A phenylalanine ends the chain of this target, a UPF0102 protein (ENV79_01250) from a candidate division WOR-3 bacterium. It lies at the edge of a site formed by a helix, nearby strands and their loops. The binder is an 86-residue minibinder, and every change below is made in it. All structures and shifts in binding are computed predictions, and none has been checked by experiment.

Target sequence: MKKNTGKKGEKIASNYLKKAGYKIVCQNYQKRFGEIDIIAEKNNEIIFVEVRSKGKNDFSPILTITKRKIEKLKNLALNYLSENGIADKQVRFDIIGLVKKNGKFFIEHIKNAF

Starting design, the first running best: MSIEEELEYLSPMGPRFMLEKARRMKELLKRVLGEDEEAVERIRKVAENALLFGRLMLKSGKVPEKFRKRVEEAIKEAEEILRMLE

Predicted starting complex, target first:
Amino acid sequence: MKKNTGKKGEKIASNYLKKAGYKIVCQNYQKRFGEIDIIAEKNNEIIFVEVRSKGKNDFSPILTITKRKIEKLKNLALNYLSENGIADKQVRFDIIGLVKKNGKFFIEHIKNAF
Amino acid sequence: MSIEEELEYLSPMGPRFMLEKARRMKELLKRVLGEDEEAVERIRKVAENALLFGRLMLKSGKVPEKFRKRVEEAIKEAEEILRMLE
């Protein structure tokens, strides 16, 4: 199951993205069938971002995301694109992993994760 | 452009760009097949993701009509990429 990152984790991720030159265009895009954590833009790309945290005993930068979750996120992305009339941008799905090490959070940004 | 940079460029896909990127991905596969197994595996992953996303685009009906044929053709290109890897 997806761990709940909470508002603190999403704020850390959004601040990282802003500093990395992304424009945050939507946070917590929510529909009856699910939610996308962050939607960002950079250049001619629209990026759908899943924010995940890892437990202390798991150093993998990517938690295994299920096929069902991937399909859900892609369907939500299509709904967002349709609602906003976006068909002429490149589409990307990223994972931002929040890894806690020595009391500090580190960001692992996996571009084109799925 | 390096193989790494080319793969990064080709990985994002939307309805407008999917066909051109799938065709370029197939040409990249021809260049690296039998030479760079890591690149081949990354191409497999990108093709699988494109196939899934393209099929969801068509199933949903949320693709502008002017891009529907491109998405259909991109799916065929992605299927061929995967057949080349079987």

## Mutant 1: position 57

Q: What does M57L do in the binder's third helix?

A: It ranks far worse than the start, which remains the running best. Met57 rests against the target's Leu78, but with leucine the prediction cannot settle on a placement for the binder. Both side chains are hydrophobic, so methionine's longer, unbranched shape may be what suits this spot.

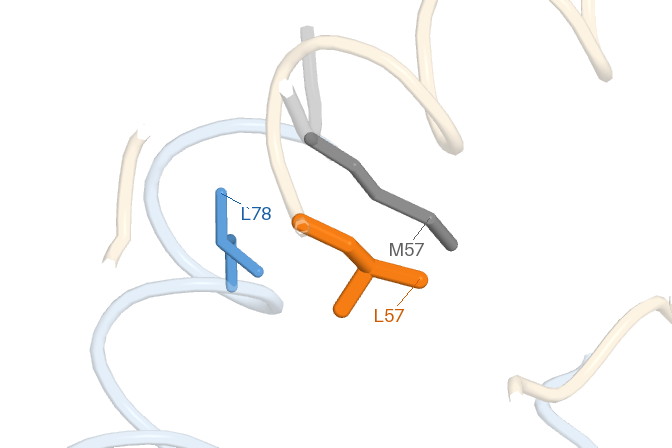
M57L beside the target's Leu78, with the old side chain gray, the new one orange and target residues blue. Dashes in these pictures mark polar contacts in a single prediction; the text counts only contacts that most of the models share.

## Mutant 2: position 8

Q: How does E8D fare in the first helix?

A: This mutant ranks better and becomes the running best. The change shortens the side chain and keeps its negative charge. Glutamate and aspartate both only graze the target's Asn112, so the contacts do not explain the gain.

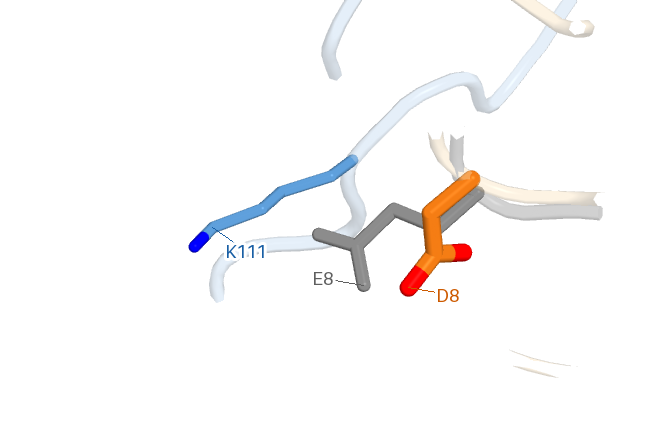
E8D with the target's Lys111.

## Mutant 3: position 21

Q: What follows from K21N in the second helix?

A: It ranks better, and Asn21 is carried forward. Lys21 hydrogen bonds to the target's Gln90, which the shorter asparagine hardly reaches. Instead, the binder's Gly14 makes a backbone hydrogen bond to Gln90, and its Pro12 gives up the target's Asn112 and meets Gln90 too. The binder's Met13 also gains the target's Phe93. Removing the long lysine may free Gln90 to engage this binder loop.

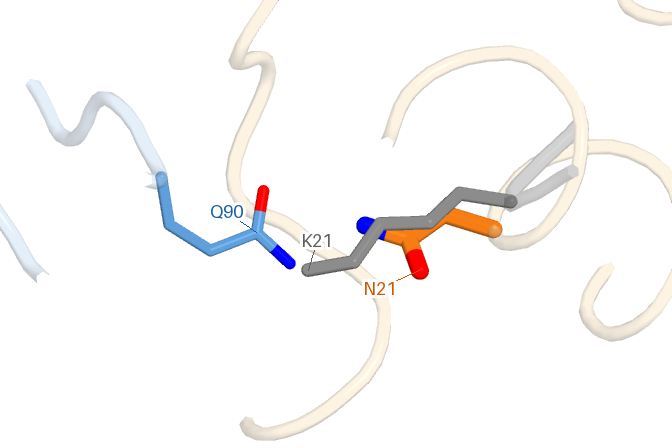
K21N with the target's Gln90.

## Mutant 4: position 53

Q: How does F53M compare, in the third helix?

A: The two designs rank about the same, so Phe53 stays. Its ring lies against the target's Lys74, Leu78, Val91 and Phe93, a largely hydrophobic patch spanning helix and strand. Methionine keeps all but Val91. A flexible, nonpolar chain seems able to stand in for the ring.

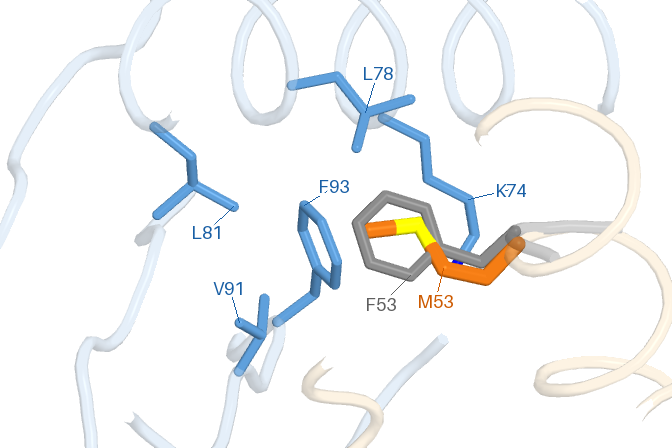
F53M among the target's Lys74, Leu78, Leu81, Val91 and Phe93.

## Mutant 5: positions 8, 11 and 14

Q: What happens when D8S, S11Y and G14R come together?

A: The mutant ranks far worse and is dropped. In the running best, the binder's Asp8 and Ser11 sit by the target's Asn112, and the Gly14 backbone bonds to the target's Gln90. The mutant has no reliable modelled position. Arginine could crowd a close backbone approach, but the three changes cannot be separated.

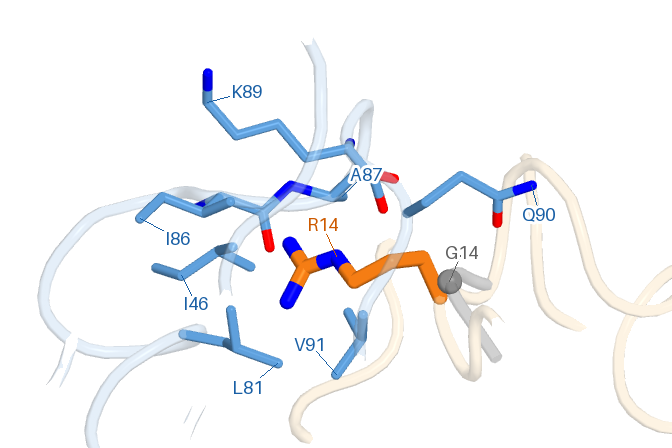
G14R, laid onto the earlier design's pose, near the target's Ala87, Lys89, Gln90 and Val91.

## Mutant 6: position 56

Q: What is the effect of L56F in the third helix?

A: It ranks far worse, and leucine is retained. Leu56 leans on the target's Lys74, whereas phenylalanine meets the target's Leu78. The binder's Met13, Asn49 and Leu52 also lose the target's Phe93, Phe114 and Glu71, respectively. Such scattered losses suggest that the rigid ring shifts the whole binder.

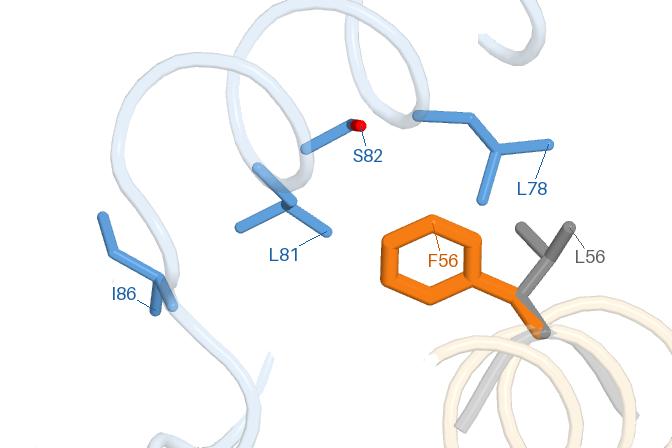
L56F, with the old binder laid onto the new pose, near the target's Leu78, Leu81, Ser82 and Ile86.

## Mutant 7: positions 13, 17 and 49

Q: Where do M13P, F17D and N49V leave the design?

A: Together they rank far worse, and none is kept from this mutant. Beforehand, the binder's Met13 bonds backbone to backbone with the target's Val91, and Phe17 covers the target's Asp88, Lys89 and Gln90. The binder's Asn49 touches the target's Phe114 and makes a backbone hydrogen bond to its Lys74. Afterward, no dependable complex emerges. Proline has no backbone NH to donate, which could disrupt the Val91 pairing, though this is not tested alone.

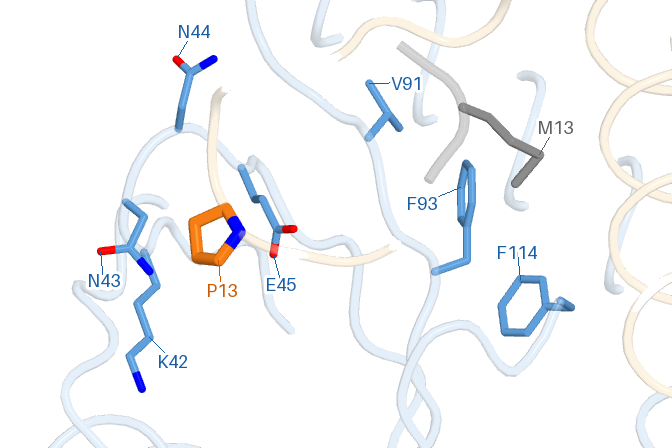
M13P, laid onto the earlier design's pose, near the target's Glu45, Val91, Phe93 and Phe114.

## Mutant 8: position 52

Q: What does L52N do in the third helix?

A: The ranking is essentially unchanged, and Leu52 stays. Leucine lies along the target's Glu71 and Lys74. Asparagine hydrogen bonds to Lys74 instead, while the binder's Leu56 picks up Glu71. These charged target side chains have nonpolar stems and polar tips, which may be why either chemistry serves.

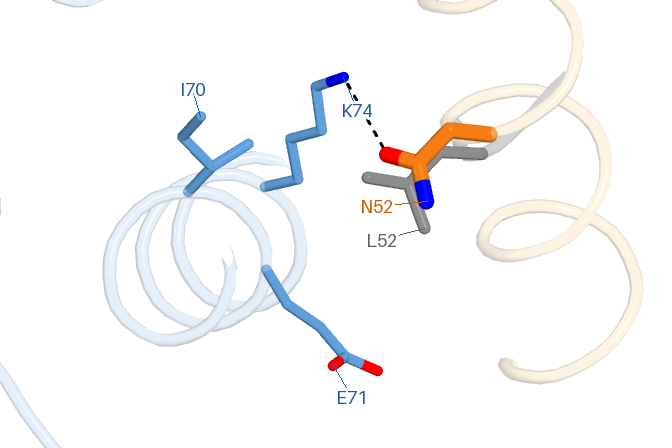
L52N with the target's Ile70, Glu71 and Lys74.

## Mutant 9: position 53

Q: How does F53W fare?

A: Tryptophan ranks far worse and is not adopted. It keeps the target's Lys74, Leu78 and Phe93 but loses Val91, and the binder's Met13 loses Phe93. Methionine at position 53 also gives up Val91, at no evident cost, so the bulk of the rigid double ring is the likelier problem.

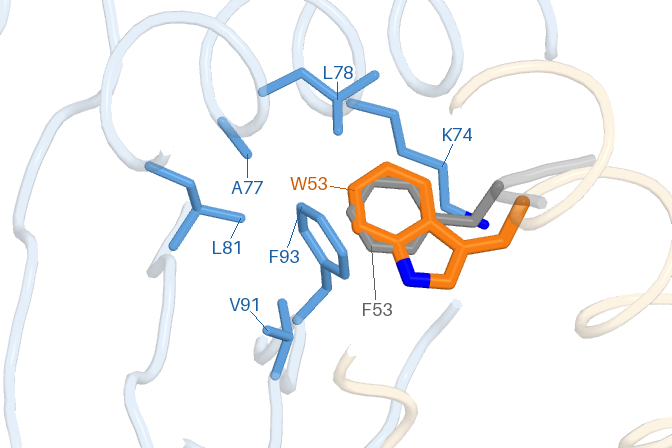
F53W among the target's Lys74, Leu78, Leu81, Val91 and Phe93.

## Mutant 10: positions 17, 67 and 78

Q: What comes of combining F17D, F67Y and A78L?

A: The combination ranks better, and all three changes enter the running best. The binder's Asp17 keeps only the target's Gln90 from phenylalanine's contacts. In a binder loop, Tyr67 still meets the target's Ala87 and adds a hydrogen bond to its Asp88, plausibly through the new hydroxyl. The binder's Arg16 gains a bond to the Asp88 backbone. Position 78, in the binder's fourth helix, makes no lasting target contact before or after.

There are losses too. The binder's Met13 and Pro15 leave the target's Phe93 and Ala87, and its Lys62 stops hydrogen bonding to the target's Asn79. The new bonds around Asp88 may outweigh these, but no single change can take the credit.

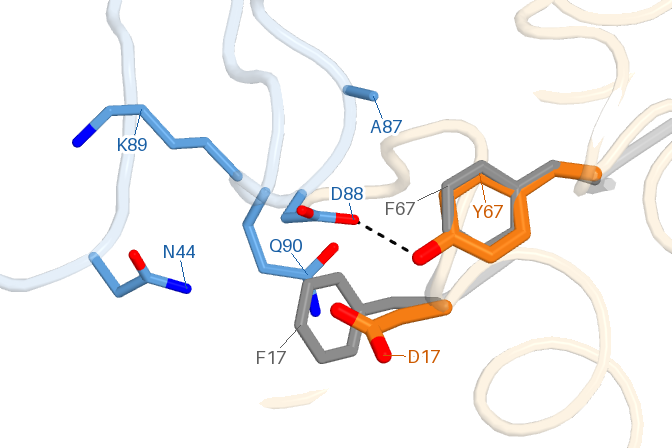
F17D and F67Y with the target's Asn44, Ala87, Asp88, Lys89 and Gln90.

## Mutant 11: positions 12, 13 and 67

Q: How do the loop changes P12S, M13N and Y67N compare?

A: They rank far worse, leaving the running best as it is. Serine bonds to the target's Glu45 and still touches Gln90, but lacks proline's backbone bond to Gln90 and contact with the target's Arg92. The binder's Asn13 preserves the backbone pairing with the target's Val91. Its Asn67 loses the target's Asp88 and only brushes Ala87, while its Lys62 leaves the target's Leu78. The lost ring contacts may matter, though their shares are unknown.

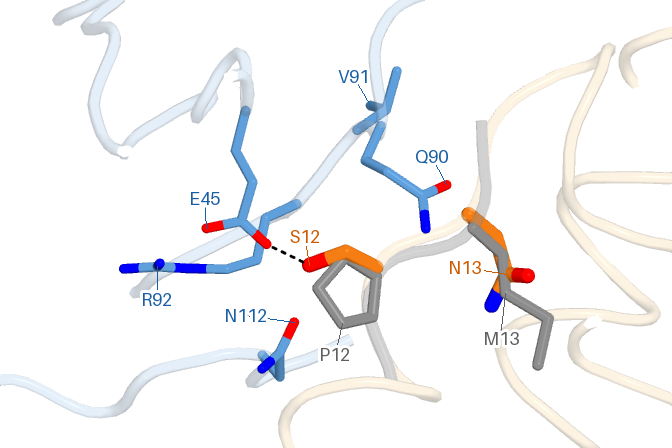
P12S and M13N with the target's Glu45, Gln90, Val91, Arg92 and Asn112.

## Mutant 12: positions 15, 16 and 17

Q: What about P15V, R16V and D17E?

A: This set ranks far worse and is discarded, with no clear placement predicted. In the running best, the binder's Pro15 skims the target's Ala87, Lys89 and Val91, Arg16 bonds to the target's Asp88 backbone, and Asp17 touches the target's Gln90. Valine offers neither proline's backbone constraint nor arginine's polar reach, so either replacement could unsettle the loop. A role for glutamate cannot be excluded.

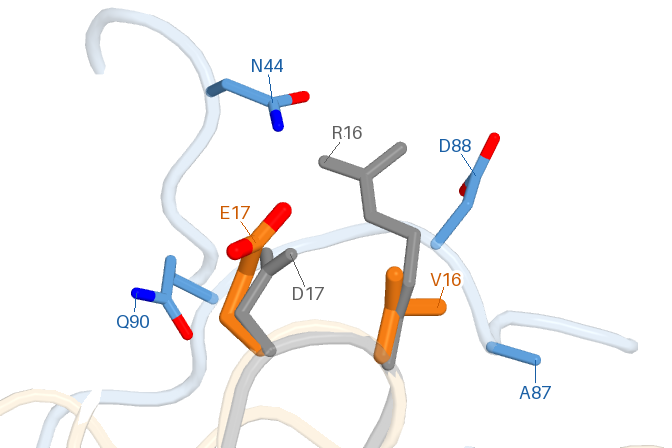
R16V and D17E with the target's Asn44, Ala87, Asp88 and Gln90.

## Mutant 13: position 53

Q: What does F53Y do?

A: With tyrosine the design ranks far worse, so Phe53 remains. The ring keeps the target's Leu78 and Val91 but exchanges Lys74 and Phe93 for Leu81. The binder's Met57 and Lys62 both lose the target's Leu78, and Lys62 also loses the target's Asn79. The added hydroxyl probably fits poorly in this nonpolar patch and displaces the helix.

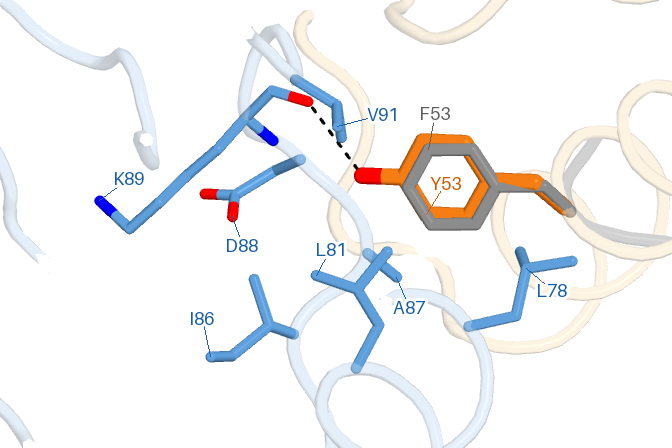
F53Y, with the old binder laid onto the new pose, near the target's Leu78, Leu81, Ile86 and Val91.

## Mutant 14: position 14

Q: How does the loop change G14T fare?

A: It ranks far worse, and glycine stays. Threonine touches the target's Lys89 and Gln90, but the backbone hydrogen bond to Gln90 disappears, as does the contact between the binder's Asp17 and Gln90. The loop seems to need glycine's small size or backbone freedom. That also fits the earlier mutant containing G14R.

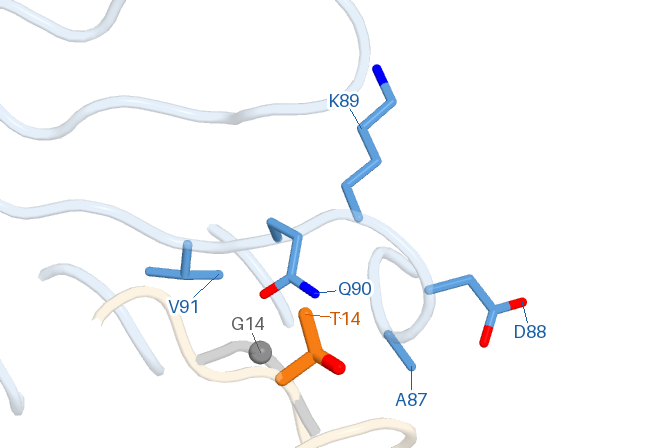
G14T with the target's Ala87, Asp88, Lys89, Gln90 and Val91.

## Mutant 15: position 66

Q: What follows from K66N, in the loop after the third helix?

A: It ranks about level with the running best, which keeps Lys66. Lysine's salt bridge to the target's Asp88 goes, and asparagine finds no lasting partner. Meanwhile the binder's Pro15 meets the target's Ala87, and its Arg16 bonds backbone to backbone with Ala87. These gains may compensate, or the salt bridge may contribute little.

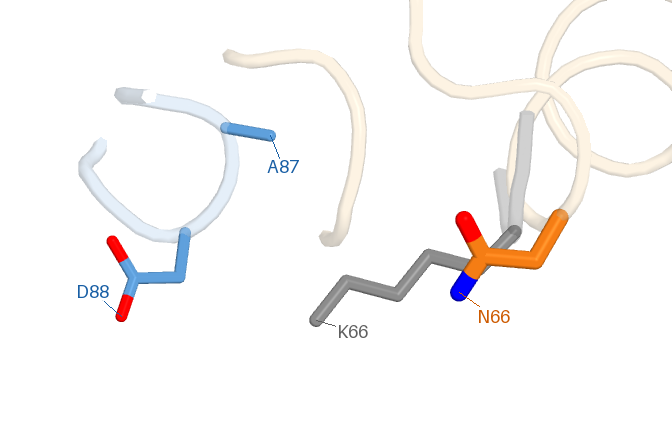
K66N with the target's Ala87 and Asp88.

## Mutant 16: position 17

Q: What is the effect of D17T in the second helix?

A: The mutant ranks much the same and is not carried forward. Threonine keeps aspartate's contact with the target's Gln90 and adds a hydrogen bond to it. The binder's Pro15 and Arg16 engage the target's Ala87, and Arg16 forms a salt bridge with the target's Asp88. The extra contacts bring no clear gain in predicted binding.

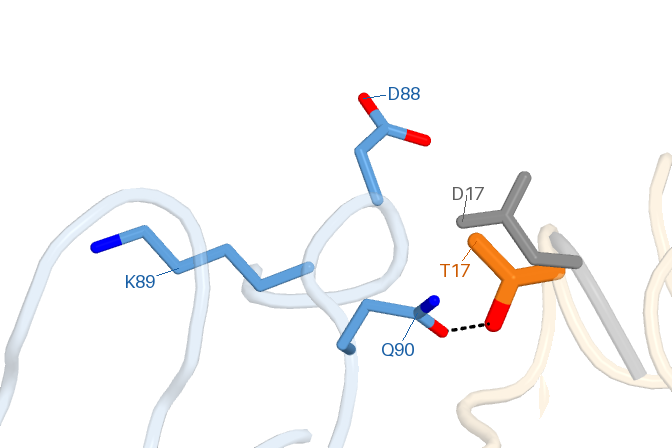
D17T with the target's Asp88, Lys89 and Gln90.

## Mutant 17: position 17

Q: And how does D17Y compare?

A: Tyrosine ranks about the same, so Asp17 stays. It lies against the target's Lys89 and Gln90 and hydrogen bonds to the target's Asn44 and Asp88 backbone. The binder's Arg16 loses its own bond to that backbone, while its Asn49 gains a backbone bond to the target's Lys74. Position 17 appears to accept very different sizes, with or without a charge.

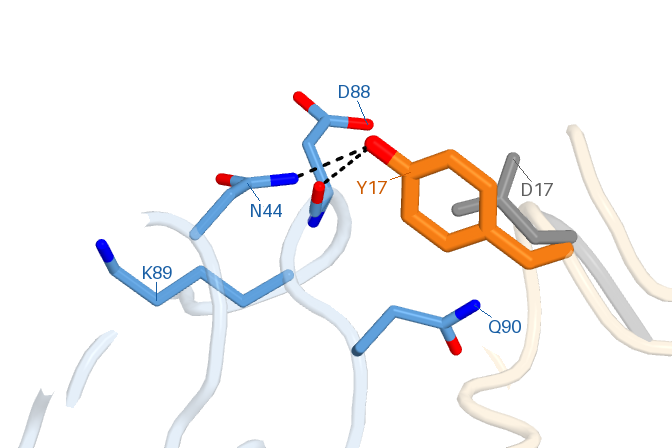
D17Y with the target's Asn44, Asp88, Lys89 and Gln90.

## Mutant 18: position 56

Q: Where does L56M leave the design?

A: It ranks neither clearly better nor worse, and Leu56 is kept. Methionine retains the target's Lys74 and extends to Glu71 and Asn75. The binder's Met13 regains the target's Phe93, while its Asn49 and Lys62 bond to the target's Lys74 and Asn79, respectively. A flexible chain apparently follows this helix surface in a way that phenylalanine cannot.

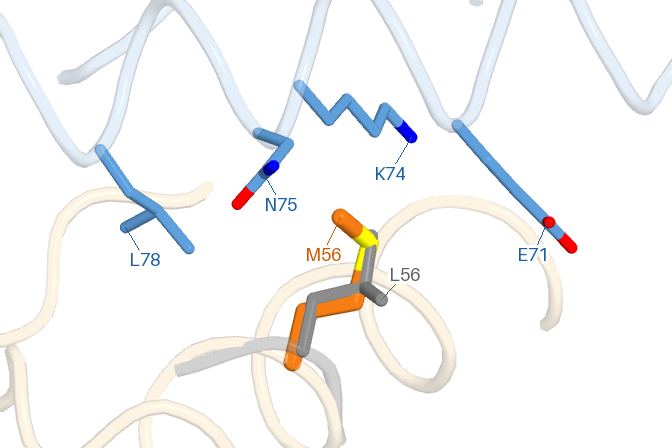
L56M with the target's Glu71, Lys74, Asn75 and Leu78.

## Mutant 19: position 53

Q: What does F53L do?

A: Leucine ranks far worse and is set aside. Phe53 spans the target's Lys74, Leu78, Val91 and Phe93, whereas the mutant yields no trustworthy arrangement. Hydrophobicity alone seems insufficient: short, branched leucine may lack the reach that phenylalanine and methionine share.

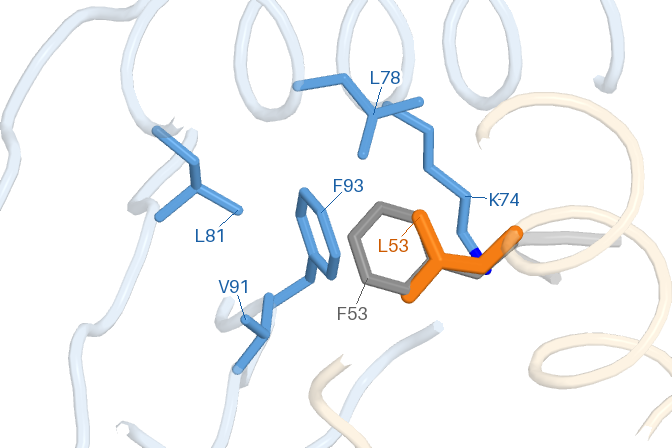
F53L among the target's Lys74, Leu78, Leu81, Val91 and Phe93.

## The overall best design

Mutant 10 is the overall best, carrying E8D, F17D, K21N, F67Y and A78L. It ranks far better than the start, and its interface is predicted with confidence.

Final sequence: MSIEEELDYLSPMGPRDMLENARRMKELLKRVLGEDEEAVERIRKVAENALLFGRLMLKSGKVPEKYRKRVEEAIKELEEILRMLE

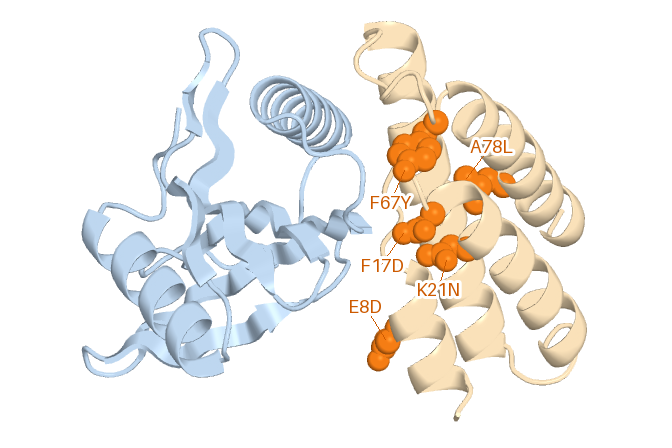
The final complex, with the target pale blue, the binder pale orange and side chains that differ from the start as orange spheres.

## What this target wants from a binder

The predictions favor a closely fitted nonpolar face on the binder's third helix, against the target's Lys74, Leu78, Val91 and Phe93. That means phenylalanine or methionine at binder position 53, leucine or methionine at 56, and methionine at 57. The changes to avoid are tryptophan, tyrosine or leucine at 53, phenylalanine at 56 and leucine at 57.

They also favor a binder loop whose backbone bonds to the target's Gln90 and Val91, with glycine at 14. Pro12, Met13, Pro15 and Arg16 are prudent to keep, although they are changed only in groups. Nearby, the binder's Asn21 is preferred to lysine, and Asp8 to glutamate. Tyr67 reaches the target's Asp88 in the best design, but its benefit is not isolated.

Binder positions 17, 52 and 66 are more forgiving, and extra contacts alone do not reliably improve predicted binding. The predictions favor preserving the fit of the helix and the close approach of the loop first.